# Fitting a minibinder to an arginine-rich sigma factor surface

The target, a sigma-70 family RNA polymerase sigma factor from Planctomycetota, poses a problem of mixed chemistry. Its helical site sets arginines beside leucines and phenylalanines, so a binder must accommodate positive charge and nonpolar surface at close quarters.

Target sequence: MVDWLIHNGCESPAASKRDLVEVLRRRVDLLTGAERALMEMYLDSGQSFRRIARLTGSNASTVARRLHRIARRLTDDTFFCCLRYRRRLRVRELAILRDYFVRGLSIEHICAARNISRYCVRSAIRKARRLAALYRCEHLSKENCLCPSTPSRKSSTGPDPSASAS

Starting 65-residue binder: SIIEKYEEFIERAEGLSFEEFMDKFIEFVKQNVDPKVDEEKLRKKLNLFRNDMEELINYGFILFQ

This is the structural model for those sequences.
Amino acid sequence: MVDWLIHNGCESPAASKRDLVEVLRRRVDLLTGAERALMEMYLDSGQSFRRIARLTGSNASTVARRLHRIARRLTDDTFFCCLRYRRRLRVRELAILRDYFVRGLSIEHICAARNISRYCVRSAIRKARRLAALYRCEHLSKENCLCPSTPSRKSSTGPDPSASAS
Amino acid sequence: SIIEKYEEFIERAEGLSFEEFMDKFIEFVKQNVDPKVDEEKLRKKLNLFRNDMEELINYGFILFQ
């Protein structure tokens, strides 16, 4: 079961998937290197995982896992929510956050690449999460955080099993 | 720095229509980032944000740092 988009018990997985694909299309060129090329093959060319695997010298399950990981990262709104408060962020913090949330670099990789302490990197990430939480509290319901496109006021809290694994 | 110039651009662009903002954004890129940018391709990209100008502004903050 490969669903490269996150399911959270949303009522319309197909509509939610379309919304997430639109987010990916807006953000794909923030990636660099092989990850950008891989995501662009999927988004722009409509290539199957099997065909992409053939073109990249890997297998379809590896391609699917990589695309799912990239998609999860690009559709995580933490960084983009915190940018609504960008005046509270320093230039170095923005650089760290791009490395972590957009490029998917580990904390250790960021520390080594930028010659900065783990404390500084973790501090920037924590600040981003606080600002994102603040933004969500003040402006958004969970429906604007990668949830269904046109949610109703109807209750859907019944004991529905999620059909997708996370 | 480019990010500082972008912040000034965003302040001056307050109140513009989306079409005007796109035109000025492309001009900003040509002047400060890449004089050889493919304007048609960039305009298509910017149109993806038509319904969320604030996300477009934030995309620029990520792109230009």

Structures and effects on binding alike are computed, from a prediction model's assessment of the interface, and none is measured.

At the start, the binder's helix 3 meets target Arg25, Arg26 and Asp29, while helix 4 runs across target Leu30, Phe79, Phe80 and Leu83. Each step alters the working design, the best binder so far, and is compared with it.

## Charged contacts around target Arg26

Step 1 makes Glu55→Tyr in helix 4, and the variant ranks lower. The glutamate forms salt bridges with target Arg26 and Arg27, whereas the tyrosine variant has no reliable placement on the target. A bulky neutral ring is probably a poor replacement for a carboxylate between positive charges.

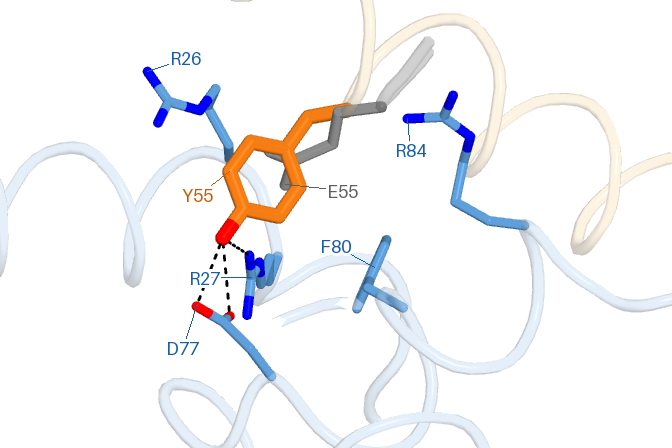
Glu55→Tyr near target Arg26, Arg27 and Phe80, with the old side chain gray, the new one orange and target residues blue. These views use one predicted model apiece and draw its polar contacts as dashes; a bond that most other predictions lack is treated as absent in the text.

In step 2, Lys45→Asp in helix 3 gives a far poorer predicted binder. The lysine pairs with target Asp29, rests against Arg26 and hydrogen-bonds to the backbone of Arg25 and Arg26. With aspartate, the complex is uncertain, plausibly because one acid now faces another.

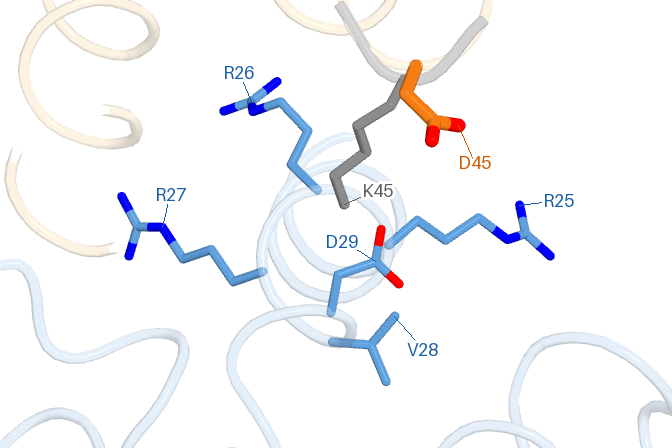
Lys45→Asp beside target Arg25, Arg26 and Asp29.

Step 3, Lys45→Gln, leaves predicted binding about level. Glutamine keeps the hydrogen bonds to the target backbone but gives up the Asp29 salt bridge and the packing against Arg26. A positive charge therefore seems optional here. Lys45 stays.

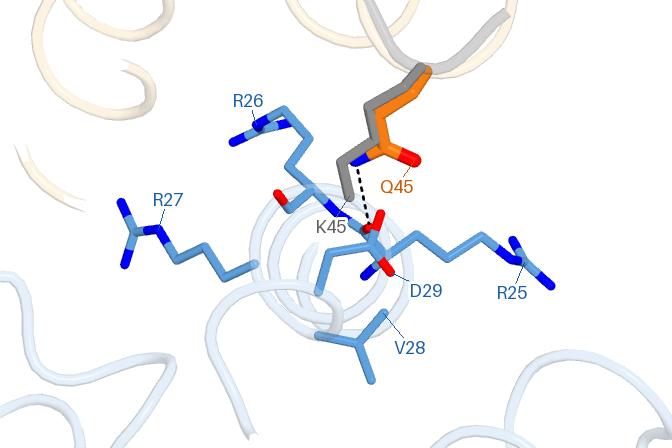
Lys45→Gln beside target Arg25, Arg26 and Asp29.

## The flank at target Arg86 and the surface at Leu30

Step 4 combines Glu7→Leu in helix 1 with Tyr59→Arg in helix 4, and predicted binding is much weaker. Glu7 pairs with target Arg86, while Tyr59 lies against Asp29 and Leu30 and hydrogen-bonds to Asp29. The variant has no dependable binding mode. Adding positive charge beside a leucine on this basic surface may be costly, but the two substitutions cannot be separated.

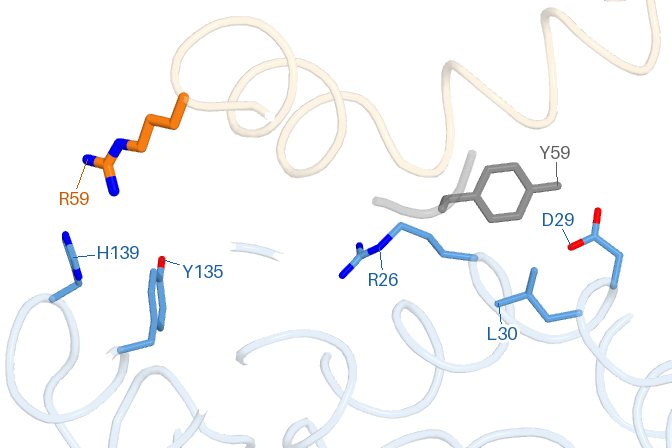
Tyr59→Arg near target Arg26, Asp29 and Leu30, with the variant overlaid on the earlier design's pose.

Glu7→Gln alone, in step 5, ranks about the same. The salt bridge to target Arg86 disappears and glutamine finds no lasting contact, which suggests that this ion pair contributes little. The working design keeps Glu7.

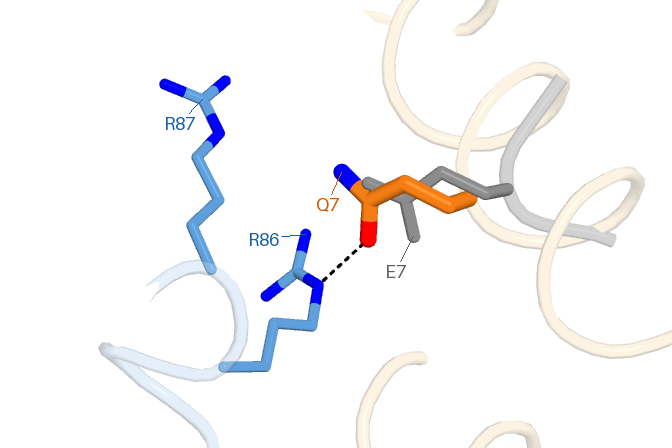
Glu7→Gln near target Arg86 and Arg87.

Step 6 pairs Glu7→Pro with Glu54→Ala and ranks lower. The substitutions remove the side chains that meet target Arg86 and Arg84, respectively, and the model cannot place the variant with confidence. Proline may disturb helix 1, or helix 4 may miss its contact with Arg84; neither is tested alone.

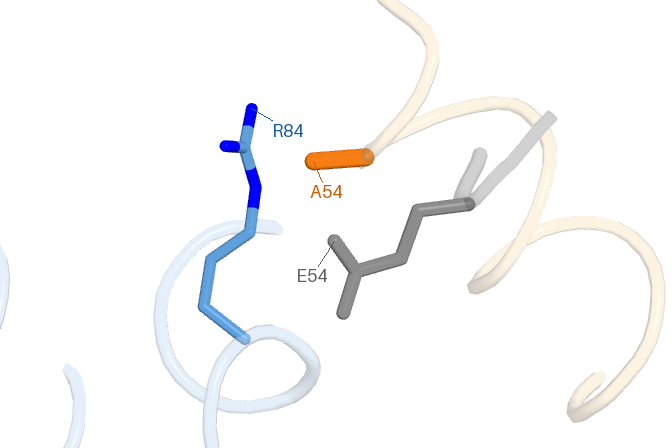
Glu54→Ala beside target Arg84.

In step 7, Phe61→Asn in helix 4 makes little difference to the ranking. The ring rests against target Arg86, and asparagine has no consistent partner. Elsewhere, binder Leu48 shifts its packing from target Arg26 to Arg25 and forms a backbone hydrogen bond with Arg26, while binder Asp52 switches its salt bridge from Arg84 to Arg26. The ring appears dispensable in this setting, though it is retained.

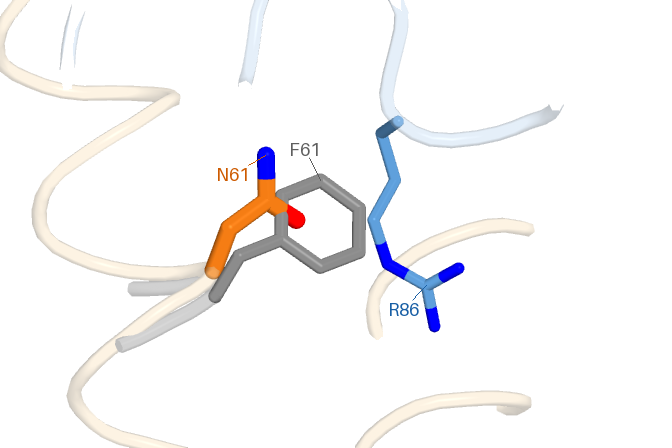
Phe61→Asn beside target Arg86.

Step 8, Tyr59→Val, yields a far better predicted binder and becomes the working design. Valine keeps the contact with target Leu30 and drops those with Asp29. Binder Leu48 gains target Arg25, while binder Lys45 loses its hydrogen bonds to the target backbone and comes near the like-charged Arg36. Binder Gln65 also loses its bond to the backbone of target Leu94. That the design improves despite these losses suggests that a wholly nonpolar side chain at position 59 seats helix 4 better.

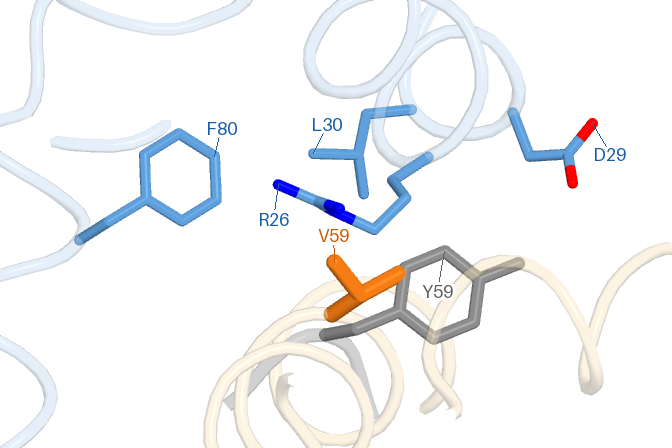
Tyr59→Val among target Arg26, Asp29, Leu30 and Phe80.

## The loop and helices facing target Arg26 and Phe80

Step 9 makes Asp52→Asn in the loop before helix 4; predicted binding is stronger, and the substitution is carried forward. By now the aspartate only grazes target Arg84, whereas asparagine lies against Arg26 and hydrogen-bonds to it. Binder Glu55 gains packing with target Arg26 and Phe80, and binder Asn58 also reaches Phe80, although binder Glu54 and Ile62 lose a contact with Arg84 and a backbone hydrogen bond with Arg98, respectively. A well-placed neutral amide seems more useful than a loosely engaged charge.

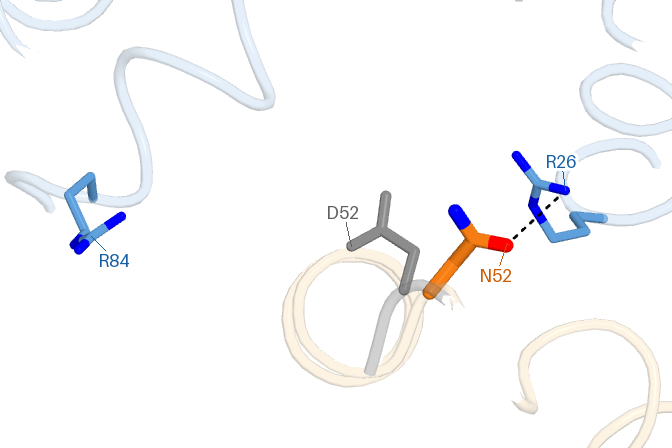
Asp52→Asn with target Arg26 and Arg84.

Step 10 tries Glu55→Tyr on this working design, and it ranks far lower. Glutamate now lies against target Arg26 and Phe80 as well as forming salt bridges with Arg26 and Arg27. Tyrosine again leaves the complex uncertain, and the larger penalty may reflect how much more the glutamate is doing.

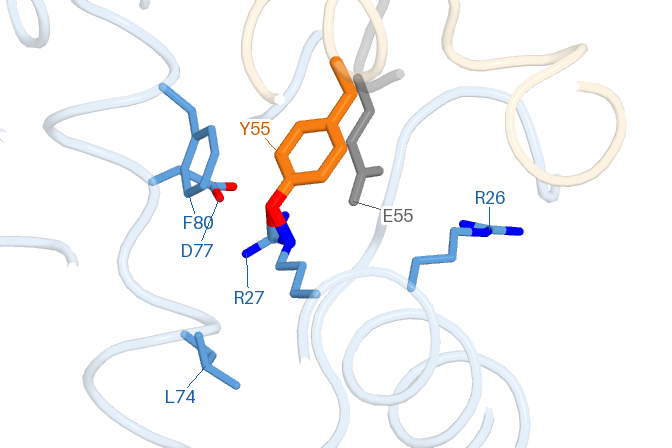
Glu55→Tyr near target Arg26, Arg27 and Phe80.

Leu48→Glu and Val59→Gln together, in step 11, make a much poorer predicted binder. Leu48, in helix 3, nestles against target Arg25 and Arg26, and Val59 now touches Phe80. No clear binding mode emerges once both are polar. Lost nonpolar packing is a likely cause, though either substitution could be responsible.

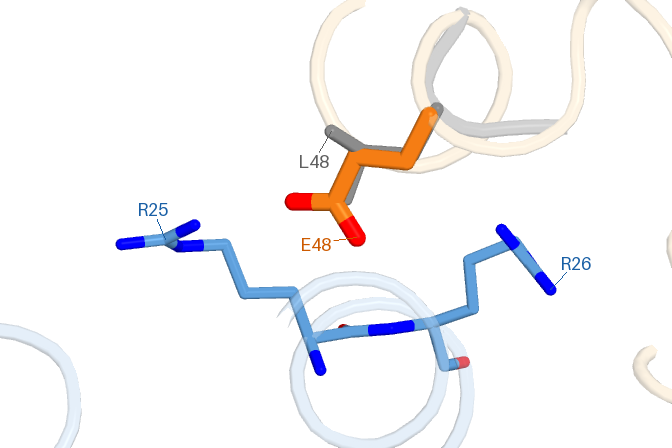
Leu48→Glu near target Arg25 and Arg26, with the variant overlaid on the earlier design's pose.

## Around the rim, from target Arg86 to Asp29

With Phe61→Tyr in step 12, predicted binding is essentially unchanged. Either ring leans on target Arg86, and the added hydroxyl finds no hydrogen-bond partner on the target. Binder Glu7 regains its salt bridge to Arg86, which had lapsed, without evident benefit. Phe61 stays.

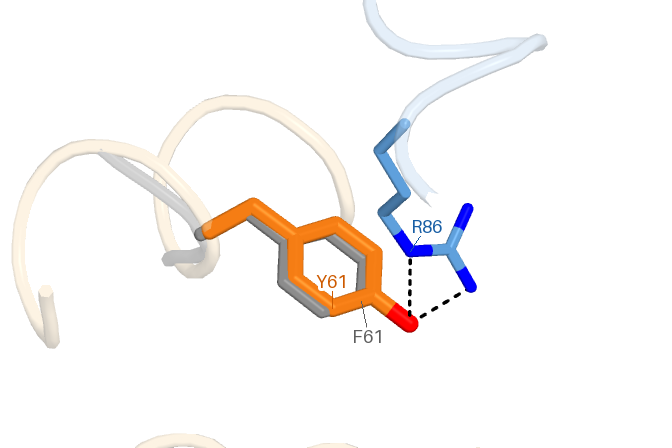
Phe61→Tyr beside target Arg86.

Step 13, Lys45→Pro, ranks much lower. The lysine contacts and pairs with target Asp29 while sitting near Arg36; the proline variant cannot be placed reliably. Since glutamine is tolerated earlier, distortion of helix 3 is a likelier explanation than the missing charge, as proline lacks the backbone NH that a helix uses.

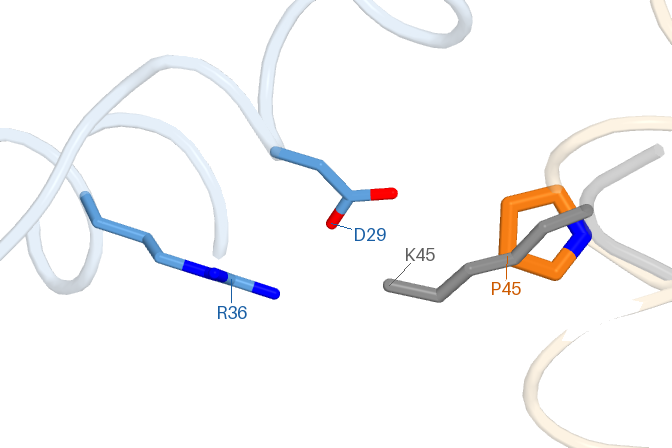
Lys45→Pro near target Asp29 and Arg36, with the variant overlaid on the earlier design's pose.

Val59→Met, in step 14, ranks about level with the working design. Valine touches target Phe80, while the longer methionine also reaches Arg27 and Leu30, and the bridge from binder Glu7 to target Arg86 appears. Nonpolar character thus seems to matter more here than small size or extra reach. Val59 is kept.

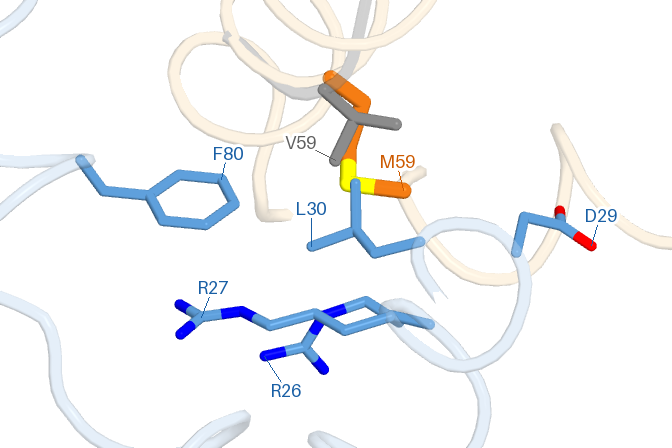
Val59→Met among target Arg27, Leu30 and Phe80.

Step 15, Glu11→Gln in helix 1, has no appreciable effect on predicted binding and is not adopted. Neither side chain holds a contact with the target, so the charge probably has little to do at the interface. Binder Glu7 again pairs with target Arg86.

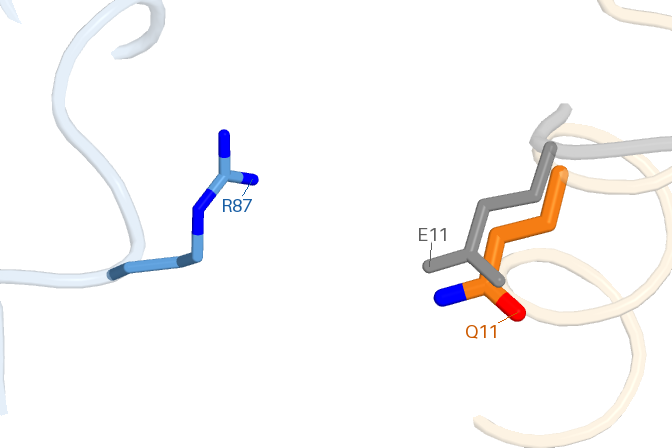
Glu11→Gln with target Arg87.

## From target Arg26 along helix 4 to Arg98

Step 16 combines Asn52→Ile with Glu55→His, and predicted binding is far weaker. Both original residues engage target Arg26, and Glu55 also meets Arg27 and Phe80. The variant's position on the target is unresolved. Isoleucine cannot supply the amide's hydrogen bond, nor histidine the negative charge, but their separate costs are unknown.

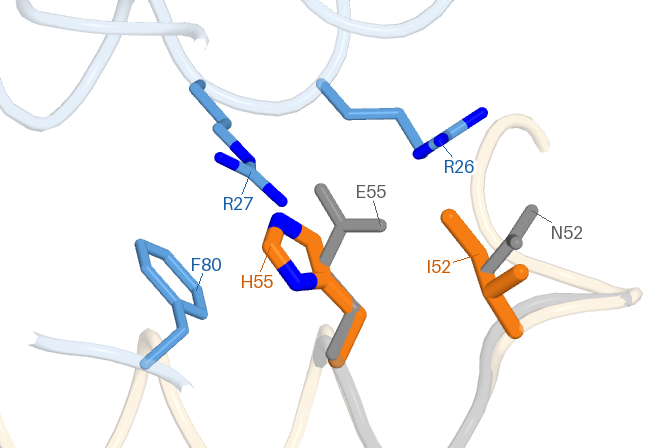
Asn52→Ile and Glu55→His near target Arg26, Arg27 and Phe80, with the variant overlaid on the earlier design's pose.

In step 17, Phe49→Met in helix 3 ranks far lower. Methionine still lies against target Arg26, and binder Glu7, Glu55 and Gln65 even gain interactions with target Arg86, Arg27 and Arg98, respectively. The contacts do not explain the drop. The flat ring may suit the arginine better, or may support the binder's own fold.

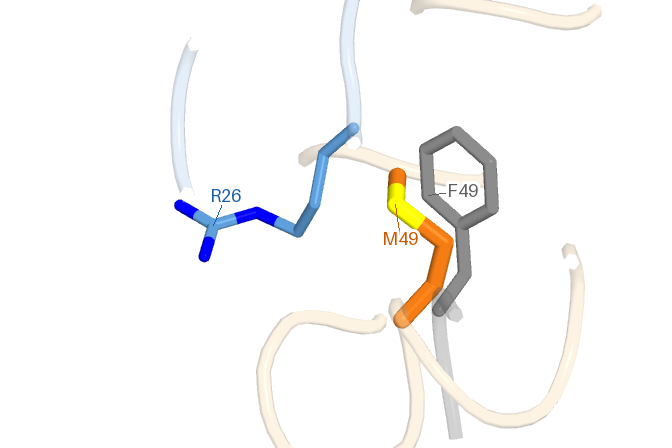
Phe49→Met beside target Arg26.

Step 18 joins Asn58→Leu in helix 4 with Gln65→Met at the C-terminus, giving a better predicted binder that becomes the working design. Leucine keeps asparagine's contacts with target Phe80 and Leu83 and adds Arg84. Methionine keeps glutamine's contact with target Arg98, adds Leu94 and hydrogen-bonds to Arg98 through its backbone. Binder Phe61 gains target Leu83 and Leu94, and binder Glu7 pairs with Arg86, while binder Ile62 loses target Val102. Replacing amides with hydrocarbon-rich side chains plausibly suits this nonpolar stretch, but the credit belongs to the pair.

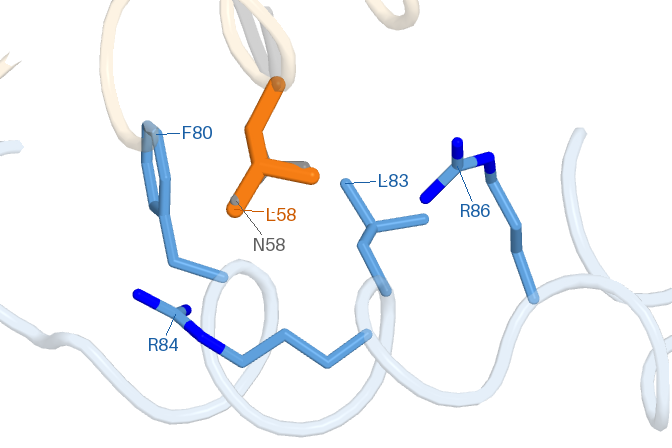
Asn58→Leu among target Phe80, Leu83 and Arg84.

## The assembled interface

The best design carries Asp52→Asn, Asn58→Leu, Tyr59→Val and Gln65→Met. It ranks far higher than the starting binder, and its interface is predicted with confidence.

Final binder: SIIEKYEEFIERAEGLSFEEFMDKFIEFVKQNVDPKVDEEKLRKKLNLFRNNMEELILVGFILFM

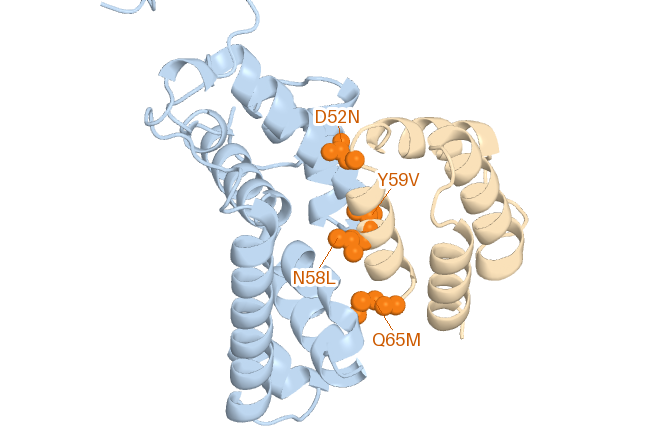
The whole final complex, with the target pale blue, the binder pale orange and side chains that differ from the start as orange spheres.

## What this target wants from a binder

Around target Arg26 and Arg27, the predictions favor a carboxylate at binder position 55, a neutral amide at 52 and phenylalanine at 49. Leu48 adds packing against target Arg25 and Arg26, although it is never varied alone.

Along target Leu30, Phe80, Leu83 and Leu94, they favor nonpolar side chains: valine or methionine at binder position 59, and Leu58 together with Met65. Binder Ile62 and Leu63 also cover this surface in the models but remain untested. The rim appears more forgiving, accepting glutamine at binder position 7, 11 or 45 and asparagine or tyrosine at 61.

The predictions argue against tyrosine at 55 or 59, methionine at 49, and aspartate or proline at 45. Polar or charged replacements at 48 and 59, proline at 7 with alanine at 54, and isoleucine at 52 with histidine at 55 are also disfavored, though only on evidence from paired substitutions. Overall, the computed interface favors well-placed polar partners for target Arg26 and Arg27, with a largely nonpolar helix face beside them.